User: The target is a rhodanese-like domain-containing protein from Sapientia aquatica, possibly just one domain of it, and the binder is a nanobody.

Target: MPANAILIDVRSSLEFNTGRLQGAISIPLDQISMTIANLVPDKASPIIVYCQSGMRSASAKNTLLRLGYSNVINGGGLFVLSQRLAIAINNN

Starting nanobody: DVQLVESGGGLVQAGGSLGLSCAASGTFFKNAWKGWYRQAPGKQREMVATSIARSVTFYADSAKGRFTISRDNAKNTVYLQMNSLKPEDTAVYYCNYFRLDSDVDLNDYWGQGTQVTVSS

Where do they meet?

Expert: The site combines target strand residues I48 and I73, a helix carrying L81, R84 and L85, and nearby loops. It is largely hydrophobic, with a positive charge at R84. Numbering is sequential along each chain, rather than by an antibody scheme. All structures and outcomes here are computed, not measured.

User: Does the nanobody edit S102→A weaken or strengthen binding?

Expert: Neither; predicted binding is steady. This CDR3 position makes no lasting target contact as serine or alanine, so the hydroxyl seems dispensable. The starting nanobody remains the best design so far.

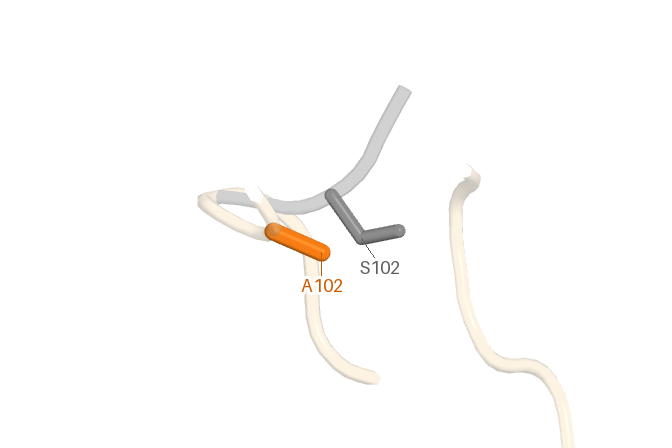
S102→A has no target residue near enough to draw; close-ups show old side chains in gray, new ones in orange and target residues in blue. These views use one predicted model apiece and draw its polar contacts as dashes; the text follows the consensus of the predictions, so the two can differ.

User: Is V56→N + N96→S + D108→E a stronger binder or a weaker one?

Expert: A far weaker one, by prediction, with no reliable docking. In CDR2, V56 normally rests against target A5, P46 and I73, a greasy patch ill suited to asparagine. In CDR3, N96 hydrogen-bonds to target R84 and D108 forms a salt bridge with it. Changing their lengths may spoil both bonds, but no edit can be blamed individually.

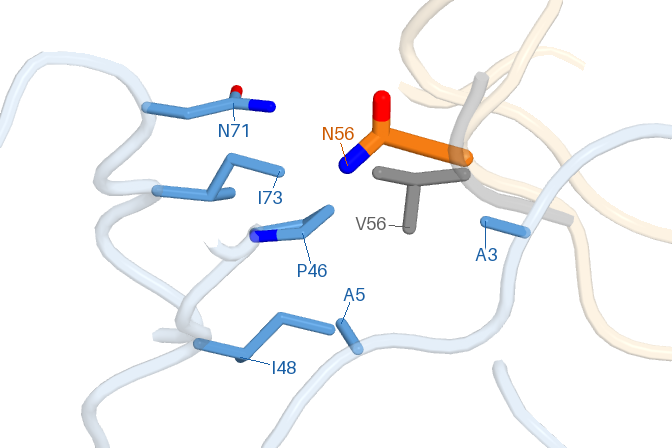
V56→N, laid onto the earlier pose, near target A5, P46 and I73.

User: Tell me if V56→F + F58→M + F98→Y compromises binding.

Expert: Yes, predicted binding is compromised. The bulkier F56 trades target P46 and I73 for P2, N4 and I48. M58 keeps target L85 and I87 but loses I48, while Y98 still lies against R84. The reshuffled CDR2 probably fits the hydrophobic surface less well.

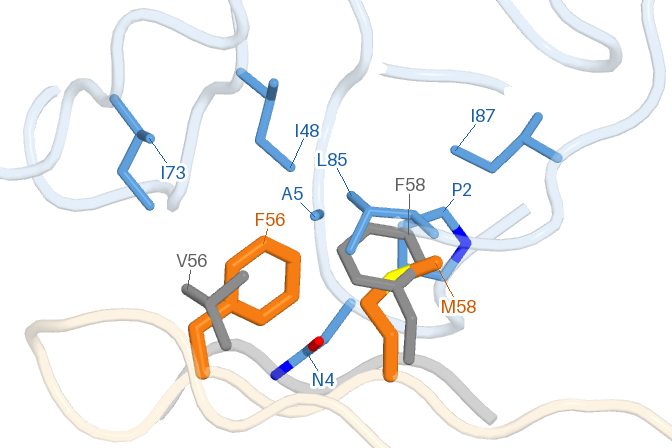
V56→F and F58→M with target P2, I48, I73, L85 and I87.

User: Following V56→Y + T57→V + F58→S, how does the binder compare?

Expert: It is predicted to bind far worse, and its placement is uncertain. T57 only grazes the target's N-terminus to begin with. The likelier problems are crowding from tyrosine at 56 and losing the F58 ring that covers target I48, L85 and I87.

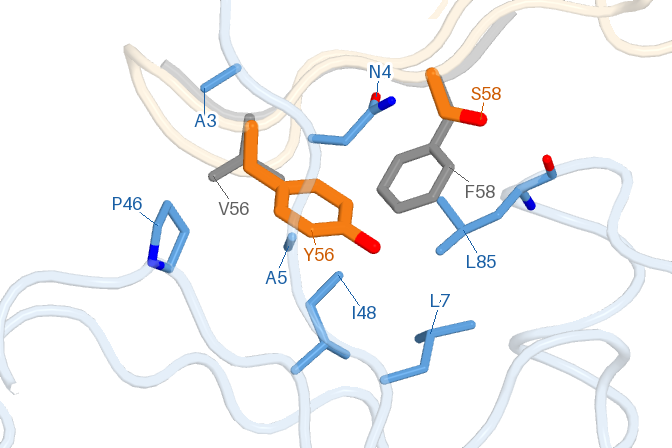
V56→Y and F58→S, laid onto the earlier pose, near target A5, P46, I48 and L85.

User: Which direction does affinity move with A53→T?

Expert: Sharply upward, in the prediction. Both alanine and threonine at this CDR2 position only brush target I73, so the contacts don't explain the gain. Threonine's branched side chain might steady the loop. This candidate becomes the best design so far.

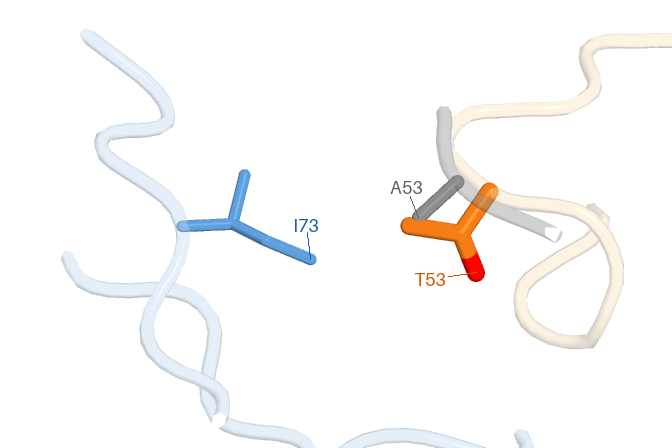
A53→T beside target I73.

User: Say whether W33→I + V104→G + L106→E raises binding.

Expert: It doesn't; it lowers predicted binding greatly. W33 in CDR1 spreads across target I73, G75, L81 and R84, whereas isoleucine holds none of them. CDR3 positions 104 and 106 stay off the target before and after, so losing the broad indole ring is the likely cause.

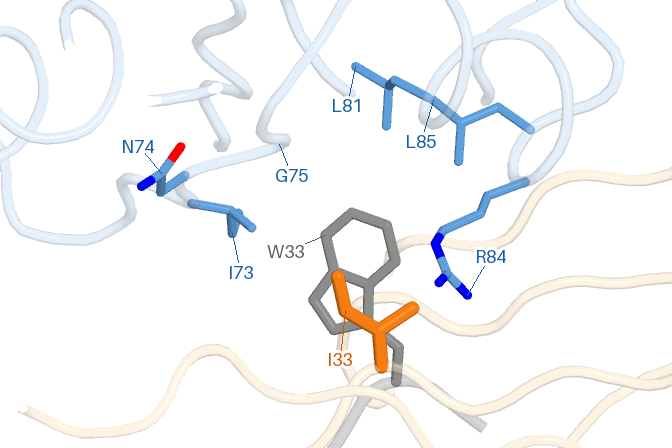
W33→I facing target I73, G75, L81 and R84.

User: Does I52→V + S55→I + F58→L weaken or strengthen binding?

Expert: It weakens predicted binding severely. In CDR2, V52 keeps target I73 but loses L85, L58 gives up I48 and I87, and I55 retains a backbone hydrogen bond to N4. The nanobody's W33, M47 and T50 also lose contacts with target R84, although its Y37 gains one. Smaller side chains may let the interface shift.

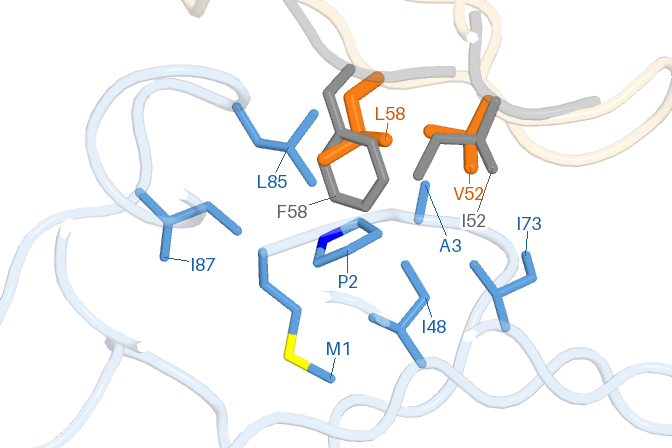
F58→L and I52→V with target I48, I73, L85 and I87.

User: Is T57→L + F98→Y + V104→G stronger or weaker?

Expert: Neither; it is expected to bind equivalently. Position 57 hydrogen-bonds to target N4 through its backbone, which leucine can do too. Y98 keeps an aromatic ring against target R84, and 104 remains out of contact. The design with A53→T alone stays ahead by default.

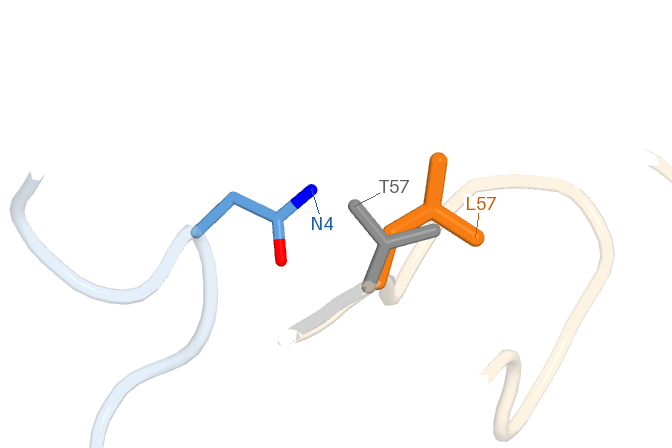
T57→L beside target N4.

User: Tell me if T53→E + T57→L + F98→E compromises binding.

Expert: Yes, badly, according to the prediction, which finds no dependable pose. L57 was just tolerated, so suspicion falls on the glutamates. One puts a charge near hydrophobic target I73. The other removes the ring lying against target R84, and an opposite charge may be no substitute for that packing.

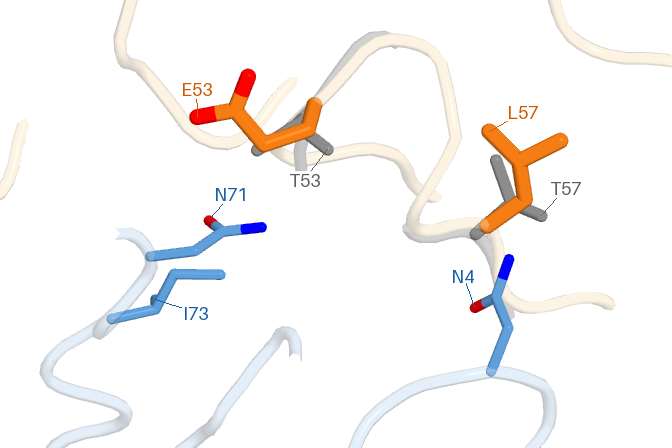
T57→L and T53→E near target N4, N71 and I73.

User: Following I52→V + F58→Y + L106→E, how does the binder compare?

Expert: It is predicted to bind better. Y58 preserves the ring contacts with target I48, L85 and I87, adds N4, and hydrogen-bonds to the backbone of A5. Nearby, the nanobody's S55 pairs backbone to backbone with target A3, and T53 settles against I73. V52 loses target L85, and E106 makes no contact. Tyrosine's hydroxyl is a plausible contributor, though it isn't tested alone. All three edits join A53→T in the best design so far.

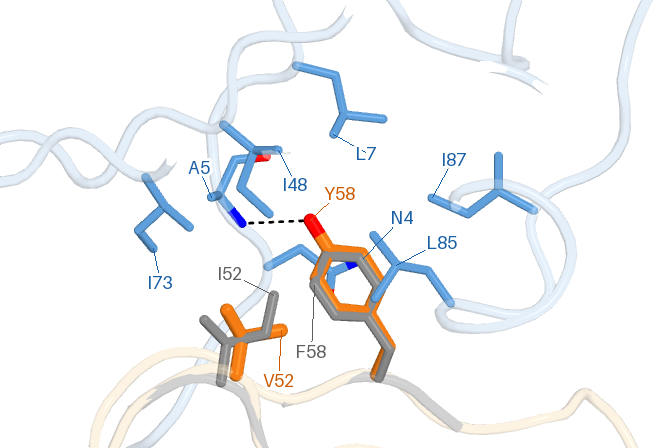
F58→Y and I52→V with target N4, A5, I48, I73, L85 and I87.

User: Which direction does affinity move with F98→R + L100→Y + D108→I?

Expert: Steeply downward, as modelled. R98 places a positive charge beside target R84, just as I108 removes the salt bridge to it. Y100 contacts target I73 instead of N74. Repulsion and lost charge pairing probably dominate.

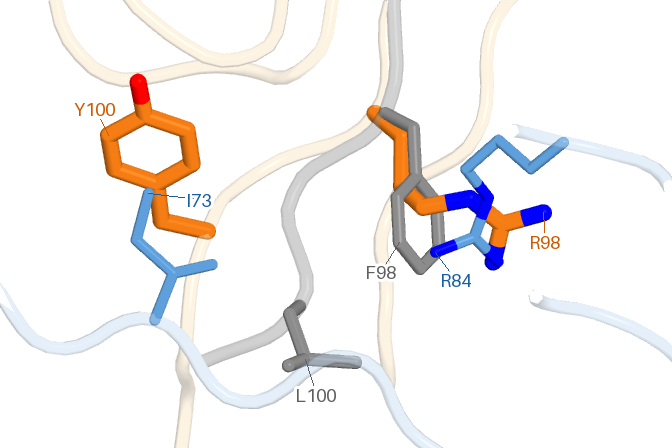
L100→Y and F98→R near target I73 and R84, with the old binder laid onto the new pose.

User: Say whether Y58→S + F98→Y + D101→N raises binding.

Expert: It doesn't; predicted binding falls. S58 hydrogen-bonds to the backbone of target M1 and L85 but loses I48, I87 and the bond to A5. CDR2's backbone pairing with target A3 also disappears. Y98 still meets target R84, and 101 in CDR3 makes no steady contact, so the missing ring at 58 is the main suspect.

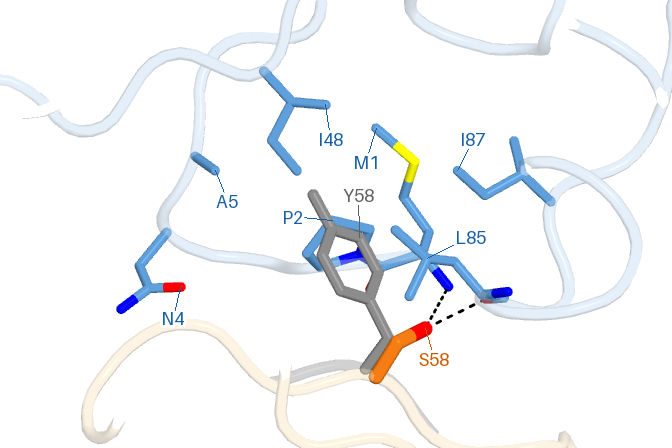
Y58→S with target M1, A5, I48, L85 and I87.

User: Does T53→S + Y58→S + D101→Q weaken or strengthen binding?

Expert: It weakens it, in the prediction. S53, lacking threonine's methyl, only skims target I73, and Q101 stays clear of the interface. S58 again abandons target I48 and I87. Two similar losses sharing this serine suggest that its new hydrogen bonds cannot replace aromatic packing.

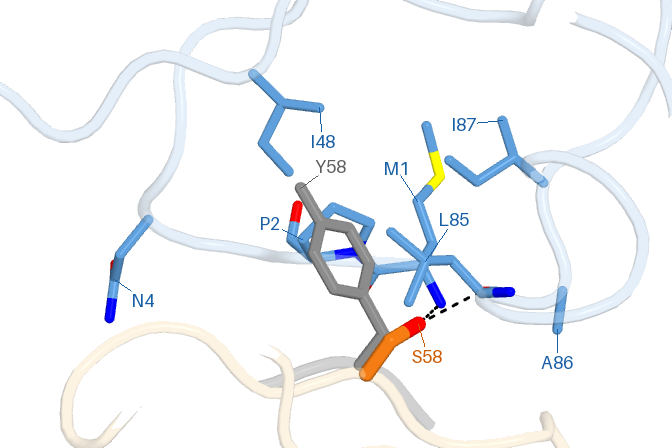
Y58→S with target M1, P2, I48, L85 and I87.

User: Is Y58→W + F98→Y + D101→R stronger or weaker?

Expert: Far weaker, by prediction. W58 keeps the hydrophobic contacts and reaches target L7, but loses the hydrogen bond to A5. The nanobody also loses W33's contact with target I73, M47's with R84 and S55's with A3. Y98 stays on target R84. The larger ring may displace its neighbors, though the charge reversal at 101 could matter even without direct contact.

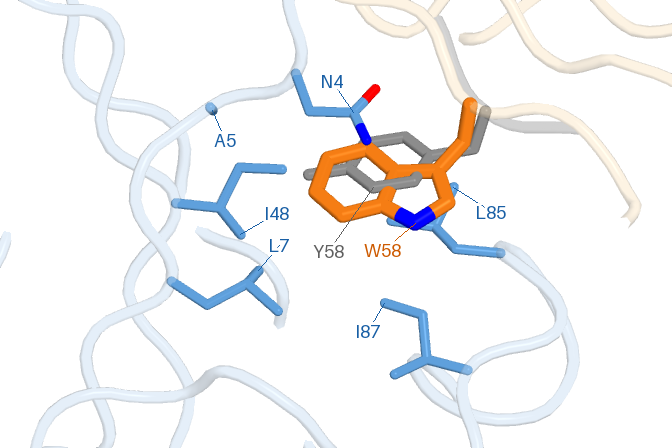
Y58→W with target A5, L7, I48, L85 and I87.

User: Tell me if S55→T + Y59→L + L100→Y compromises binding.

Expert: No, predicted binding is intact. T55 keeps the backbone pairing with target A3, which needs no particular side chain. L59 in CDR2 loses only a glancing touch on target A86, and Y100 lets go of N74. Those contacts appear peripheral, and the best design so far is unchanged.

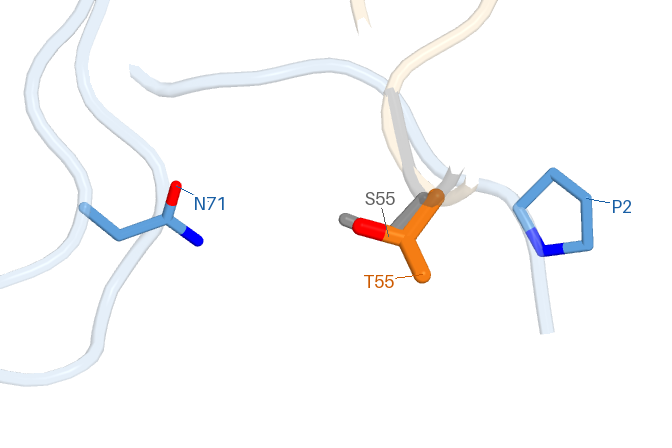
S55→T near target P2 and N71.

User: Following L100→V, how does the binder compare?

Expert: It is expected to bind comparably. The shorter valine hardly reaches target N74, again suggesting that this contact adds little. The edit isn't carried forward.

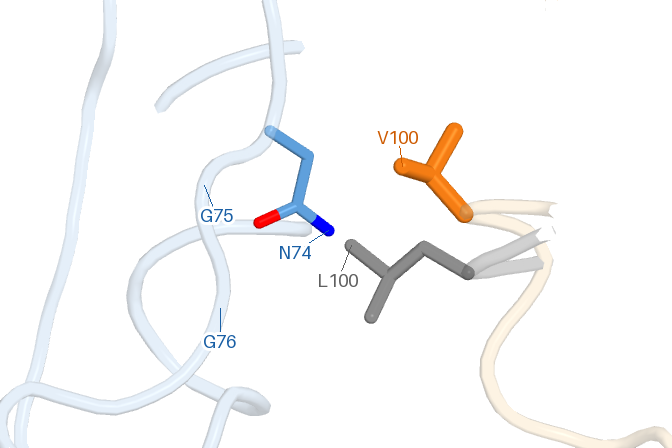
L100→V near target N74, G75 and G76.

User: Which design is best overall?

Expert: The one carrying I52→V + A53→T + F58→Y + L106→E, with a confidently modelled interface and far stronger predicted binding than the start.

Final nanobody: DVQLVESGGGLVQAGGSLGLSCAASGTFFKNAWKGWYRQAPGKQREMVATSVTRSVTYYADSAKGRFTISRDNAKNTVYLQMNSLKPEDTAVYYCNYFRLDSDVDENDYWGQGTQVTVSS

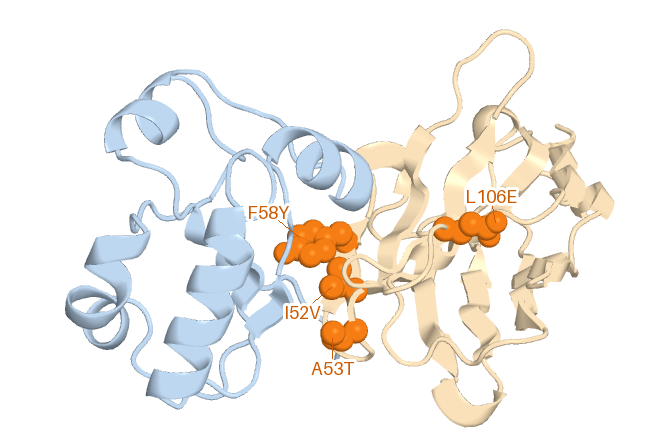
The whole final complex, with the target pale blue, the binder pale orange and side chains that differ from the start as orange spheres.

User: What does this target want from a binder?

Expert: The predictions favor a close-fitting CDR2 over the target's hydrophobic patch. That means tyrosine at binder position 58, covering target I48, L85 and I87 while bonding to the A5 backbone, threonine at 53 beside target I73, and compact hydrophobic residues at 52 and 56. They also favor surrounding target R84 with the binder's W33, an aromatic ring at 98, hydrogen bonds from T50 and N96, and the negative charge of D108.

Binder positions 55, 57, 59, 100, 102, 104 and 106 look more forgiving. The changes to avoid are shrinking W33, bulky rings at 56, smaller side chains or tryptophan at 58, glutamate at 53, either charge at 98, and losing D108. Most of these warnings come from combined edits, so they are less certain than the predicted gain from threonine at 53.